# Designing a minibinder against a TfoX/Sxy family protein

The target is a TfoX/Sxy family protein from the Terrabacteria group, or possibly one domain of it. The binding site spans several strands and their neighbouring loops.

Target sequence: MESPRLIQSHSAEAAFAELVERYRGRPGVTTGTGFGASPGLRIAGRIFAMLIQGSLVVKLPAARVDELLTSGVGQPFDAGRGRPMREWVTIPESSLGEWRPLTAEAFAFVSDRR

The starting binder, a helical protein of 74 residues: VEEELMEGFSRRERRLFRRYMRRFRRVVRRGKRTGDAQAVKRAIKEISEEAVRKGMSEDRLDNLTEAMLNVIFQ

Here is the predicted structure of the unmutated complex.
């Protein structure tokens, strides 16, 4: 089926660039690069989505992270300290279809003043 | 942004957070100038380990780590 054709026309970098364009121009949204040109999306100065080593990393409530880990849609995110972060989850390219809705969830979560 | 991440911190926790962030910013500035991404990765690990030894709770450590990520992805 042509689902592989849609996957073939996207790389993780291209898919994340499309997310960036979806949020660009919204009040308070900024984009930046980390070391190694790893892009990220911020709302009011707080990161809600990042591209790290070809995977999407988003900030979500801990219960939602647990659901995504249990279902296998997501993987634990370790920011380099040797332990997973409770409100962050890695969404690999194999779950690319989840990137857009999960980024929207993360945007809503981080936009909340909590 | 950092002020929001410190909501609910004790005075001691705020002092540690600010000290760690001053150190981390210095490492990131130097690392960006020299291209030394490994120094930044080491700093995350070292600061996190020290914060644990100083009694910072998991949720405080998560907020500190988020602040460090914010500096990296500016």

Nothing here is measured in the laboratory: structures and binding effects alike are model predictions. Each round makes one or more swaps in the binder and compares the result with the reference, the best design so far.

## Helix 4 and the target's strands

Round 1 swaps leucine 61 to lysine and phenylalanine 73 to valine, both in helix 4, and the design is predicted to bind far more weakly. Valine still reaches the target's Ile47 and Met50 but loses the ring's contacts with Gly34, Ser38, Pro39 and Ile52. Lys61 also puts positive charge near the target's Arg83. Either change could be responsible.

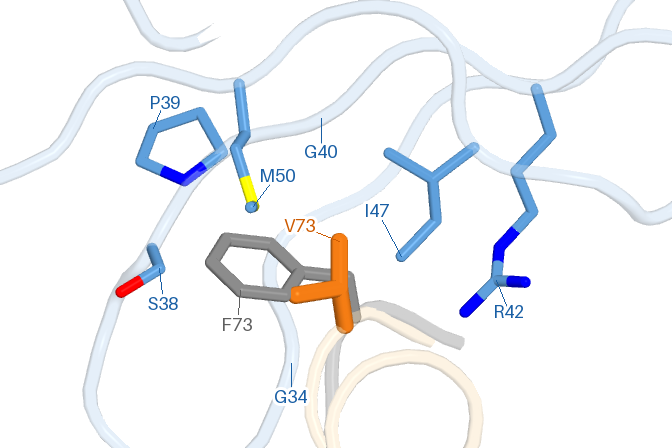
Phenylalanine 73 (old, gray) to valine (new, orange), with target residues including Pro39, Ile47 and Met50 in blue. These views use one predicted model apiece and draw its polar contacts as dashes; some don't hold up in repeat predictions, and the text doesn't count them.

In round 2, glycine 31 to alanine in helix 2 leaves predicted binding about the same. Both residues only graze the target's Phe35, so the extra methyl group probably has little to press against.

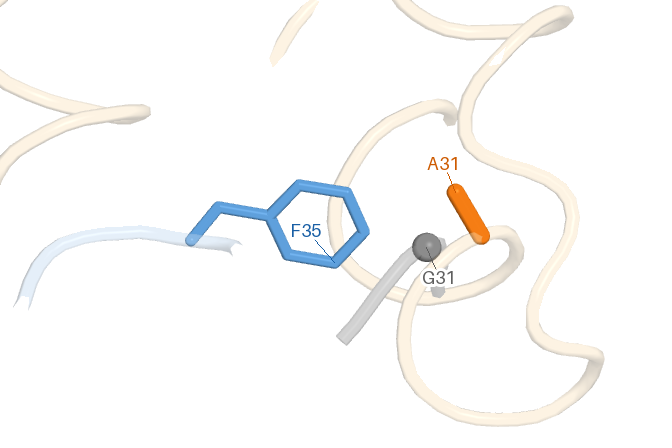
Glycine 31 to alanine, beside the target's Phe35.

Round 3 pairs isoleucine 72 to phenylalanine with phenylalanine 73 to tryptophan, and the design is expected to bind about as well. Phe72 lies against the target's Phe35 and Gly36, which isoleucine brushed at most. Trp73 keeps the target's Ser38, Met50 and Ile52 but loses other partners, including Ile47. Gains and losses may cancel.

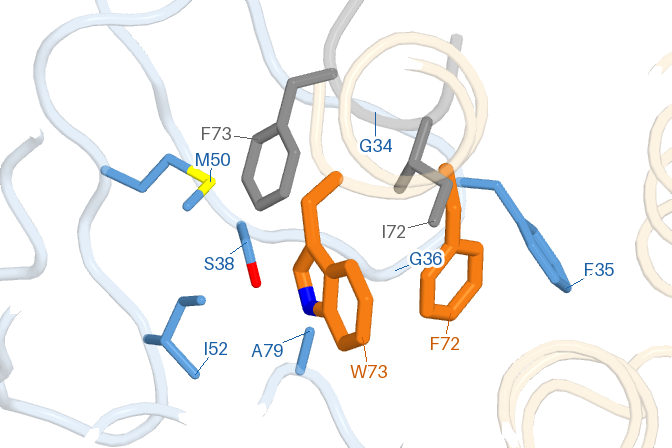
Isoleucine 72 to phenylalanine and phenylalanine 73 to tryptophan, with the target's Phe35, Met50 and Ile52.

## Along the target's Arg81 loop

Round 4, glutamate 58 to aspartate with leucine 61 to tyrosine, gives a poorer predicted binder. The shorter acid loses the salt bridge from helix 4 to the target's Arg83. Tyr61 rests against the target's Arg81 and Arg83, but the backbone hydrogen bond to Arg81 disappears. The two effects cannot be separated.

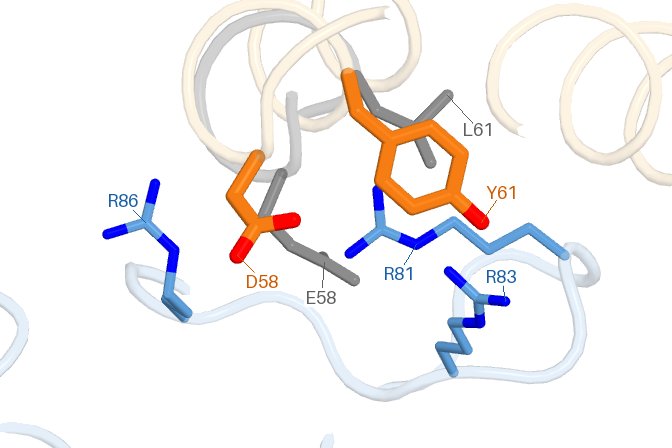
Glutamate 58 to aspartate and leucine 61 to tyrosine, near the target's Arg81, Arg83 and Arg86.

Round 5 changes isoleucine 44 to valine in helix 3 and leucine 61 to glutamine. Predicted binding holds steady. Valine still meets the target's Gly80, and Gln61 keeps the bond to the target's Arg81, which uses the binder's backbone and so need not depend on leucine.

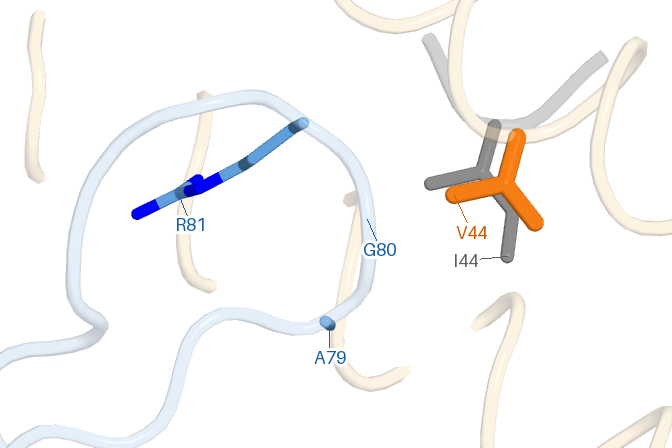
Isoleucine 44 to valine, by the target's Ala79, Gly80 and Arg81.

Threonine 65 to glycine, in helix 4, makes round 6, and the design is a comparable predicted binder. Hydrogen bonds from the binder's Thr65 and Leu61 to the target's Arg81 vanish, and contact with its Met85 fades. These interactions apparently contribute little.

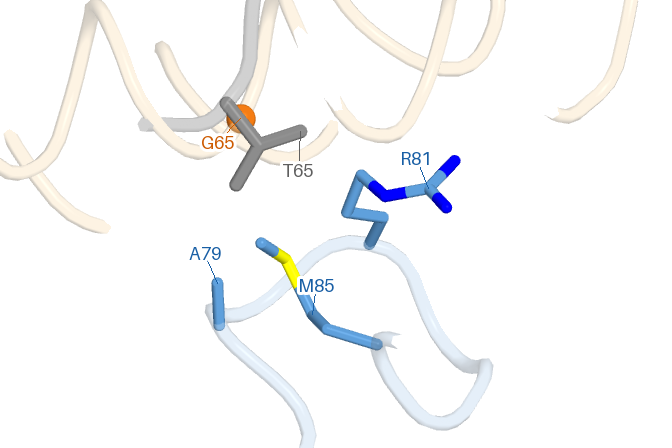
Threonine 65 to glycine, with the target's Arg81 and Met85.

Round 7 combines lysine 32 to arginine, alanine 39 to glutamate and threonine 65 to glycine. It is predicted to bind about as tightly as the reference. Arg32 in helix 2 leans on the target's Phe35 as lysine did, position 39 in helix 3 stays clear of the target, and Gly65 sheds the same bonds as before.

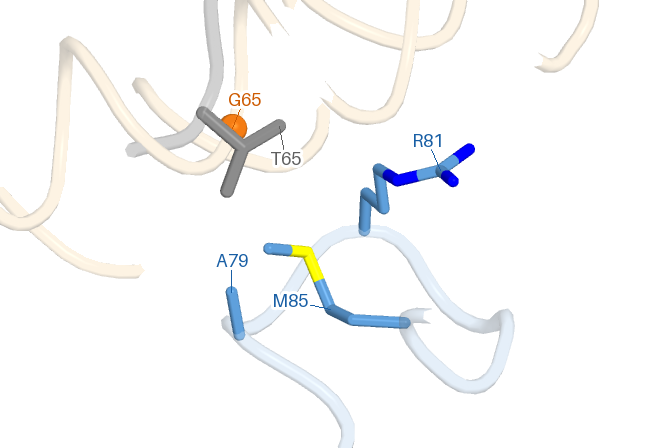
Threonine 65 to glycine, facing the target's Ala79, Arg81 and Met85.

In round 8, lysine 41 to glutamate and lysine 45 to arginine, both in helix 3, yield a design expected to be a stronger binder. Position 41 has no lasting contact before or after, and Arg45 only skims the target's Gly80 and Arg81. The binder's Ile44 gains contact with that arginine while Ser48 loses it. The contacts offer no clear explanation, though less positive charge may suit this arginine-rich loop. Both swaps enter the reference.

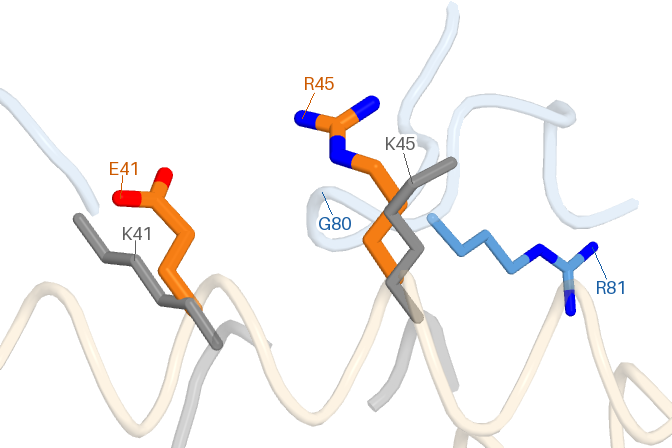
Lysine 41 to glutamate and lysine 45 to arginine, near the target's Gly80 and Arg81.

## The polar side of helix 4

Round 9 shortens glutamate 66 to aspartate, and the design is predicted to bind more tightly. Glutamate formed salt bridges with the target's Arg46 and Lys59 and lay against its Trp88. Aspartate keeps the Lys59 bridge and hydrogen-bonds to Trp88. The binder's Leu69 now reaches that tryptophan too, while its Lys32 and Arg45 bond to the target's backbone at Thr33 and Gly80. Some other contacts go, but the shorter acid may let the binder seat better. Asp66 is carried forward.

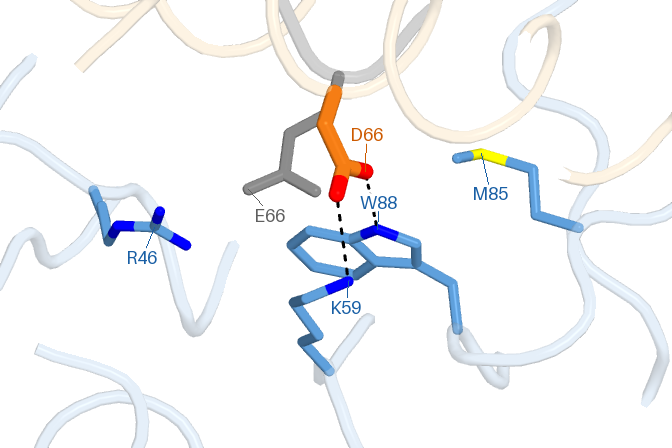
Glutamate 66 to aspartate, among the target's Arg46, Lys59 and Trp88.

Round 10 swaps glutamate 4 to serine in helix 1, with aspartate 59 to glutamine and aspartate 62 to alanine in helix 4. The design is predicted to bind worse. Glu4 loses its salt bridge to the target's Arg46, Asp59 its bridge to Arg86, and Asp62 its bridges to Arg81 and Arg86. Leaving these arginines without their acids is a plausible cost, though no single swap can be blamed.

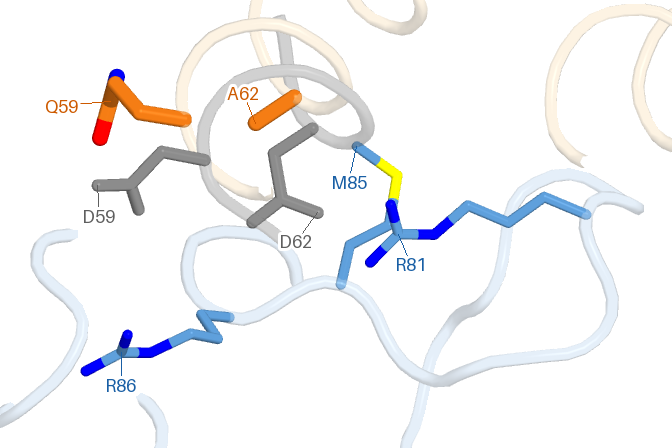
Aspartate 59 to glutamine and aspartate 62 to alanine, with the target's Arg81, Met85 and Arg86.

With glutamate 41 to alanine and glutamate 58 to alanine, round 11 is expected to bind much like the reference. Position 41 gives up a faint contact with the target's Gly80, and position 58 its salt bridge to the target's Arg83. That bridge seems dispensable here, so its loss alone probably does not explain round 4.

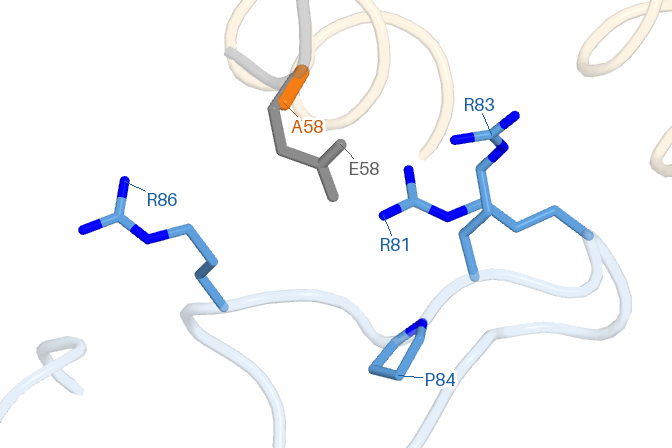
Glutamate 58 to alanine, near the target's Arg81, Arg83 and Arg86.

Round 12 takes glutamate 58 to arginine, leucine 61 to isoleucine and the C-terminal glutamine 74 to methionine, giving a far poorer predicted binder. None of the new residues holds a contact: the links to the target's Arg83 and Arg81 go, as does a light touch on its Thr33 and Arg42. The binder's Lys32, Ile44 and Arg45 lose contacts too, suggesting a wider shift, perhaps through repulsion between Arg58 and the target's arginines.

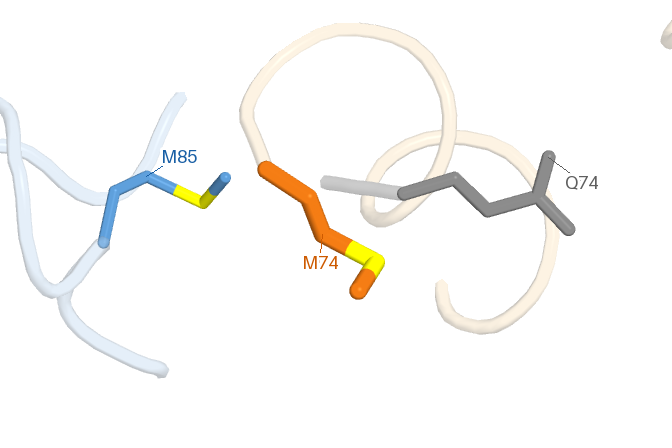
Glutamine 74 to methionine, with the target's Met85 and the old binder laid onto the new pose.

Round 13 lengthens aspartate 59 to glutamate, with no real change in predicted binding. The salt bridge to the target's Arg86 is lost, so it too appears expendable by itself.

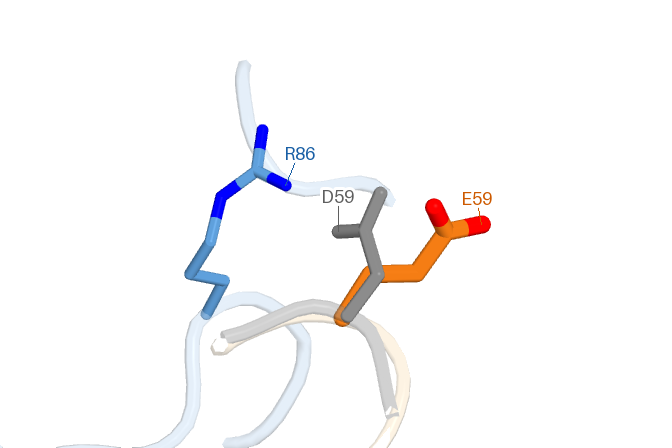
Aspartate 59 to glutamate, beside the target's Arg86.

## Helix 3 and the flanks of the interface

In round 14, serine 48 to aspartate in helix 3 joins arginine 60 to tyrosine and methionine 68 to phenylalanine in helix 4. The result is a better predicted binder. Asp48 keeps serine's contact with the target's Arg81 and adds a salt bridge to Arg83, although the binder's Leu61 and Thr65 lose their hydrogen bonds to Arg81. Positions 60 and 68 have no persistent target contact before or after. The new bridge is an appealing explanation, but indirect effects from the other swaps remain possible. All three enter the reference.

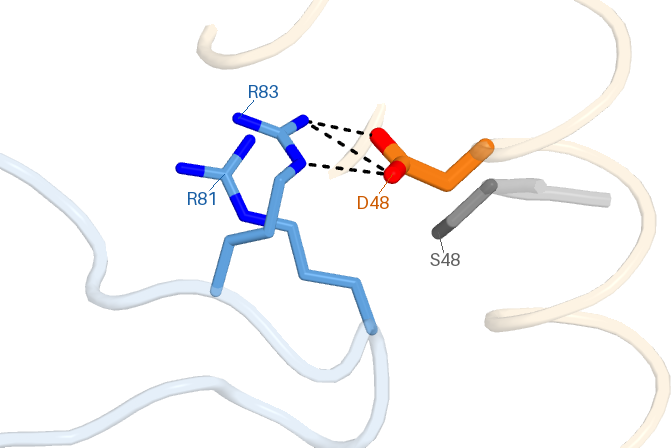
Serine 48 to aspartate, with the target's Arg81 and Arg83.

Round 15 changes valine 1 to alanine at the N-terminus, lysine 32 to alanine and glutamate 58 to tryptophan. This design is expected to be a much weaker binder. Ala1 only brushes the target's Gly45 and Arg46, where valine sat snugly. Ala32 still meets the target's Phe35 but loses the hydrogen bond to Thr33. Trp58 stays against the target's Arg86 without bridging to Arg83. Losses at these separate places may add up.

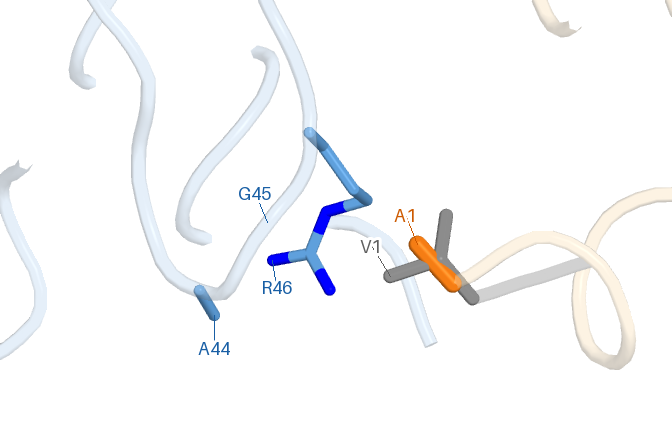
Valine 1 to alanine, by the target's Ala44, Gly45 and Arg46.

Round 16, valine 40 to leucine in helix 3 with glutamate 58 to arginine, is predicted to bind more weakly. Leucine keeps valine's contact with the target's Phe35. Arg58 gives up the bridge to the target's Arg83 and brings like charge near Arg86. Since alanine was tolerated at 58, repulsion is a likelier cause than the missing bridge, although leucine may contribute.

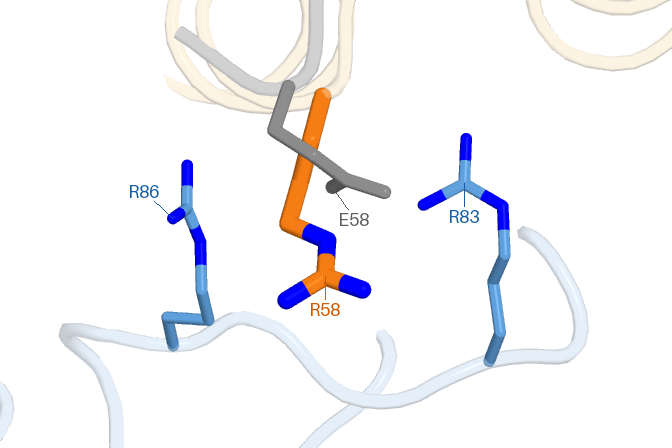
Glutamate 58 to arginine, near the target's Arg83 and Arg86.

Round 17 swaps asparagine 70 to tyrosine, phenylalanine 73 to glutamine and glutamine 74 to leucine, at the binder's C-terminal end. It is predicted to bind far worse. Tyr70 trades a hydrogen bond with the backbone of the target's Ile47 for one from its own backbone to the target's Arg42. Leu74, like glutamine, makes only glancing contact. Gln73 keeps the target's Ile47 and Met50 but leaves Thr33, Gly34 and the stretch from Ser38 to Gly40. As in round 1, losing the ring is a likely but unisolated cause.

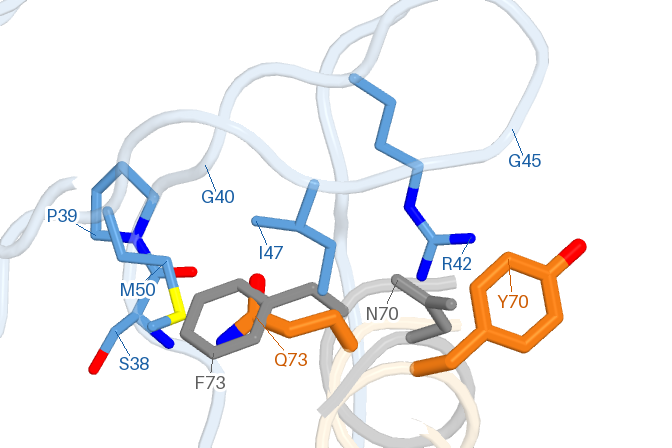
Asparagine 70 to tyrosine and phenylalanine 73 to glutamine, with the target's Pro39, Arg42, Ile47 and Met50.

## What this target wants

The best design overall comes from round 14 and carries Glu41, Arg45, Asp48, Tyr60, Asp66 and Phe68. It is predicted to bind far better than the start, with a confidently modelled interface.

Its sequence: VEEELMEGFSRRERRLFRRYMRRFRRVVRRGKRTGDAQAVERAIREIDEEAVRKGMSEDYLDNLTDAFLNVIFQ

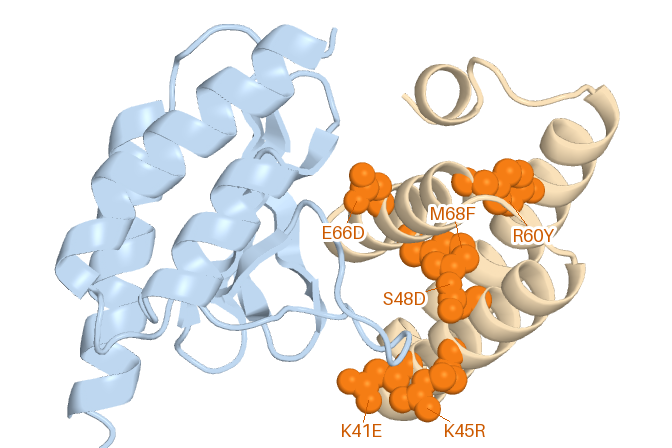
The final complex, with the target pale blue, the binder pale orange and side chains that differ from the start as orange spheres.

The predictions favor an aromatic ring at binder position 73, against the target's Ile47, Met50 and nearby strands. Beside it, the binder's nonpolar Leu69 meets the target's Met50, Ala79 and Trp88, while its Ala37, Val40 and Ile72 cover the target's Phe35. At the edges, the best design keeps Val1 and the long, basic Lys32.

They also favor acids facing the target's basic residues. The clearest case, and the only gain traced to a single swap, is aspartate at 66, opposite the target's Lys59 and Trp88. The binder's Asp48, Glu58, Asp59 and Asp62 engage the target's Arg81, Arg83 and Arg86, and its Glu4 pairs with the target's Arg46. The bridge from 58 or from 59 can be spared.

On the evidence of combined swaps, the predictions argue against removing the acids at 4, 59 and 62 together, placing positive charge at 58 or 61, and replacing the ring at 73 with a small or polar side chain.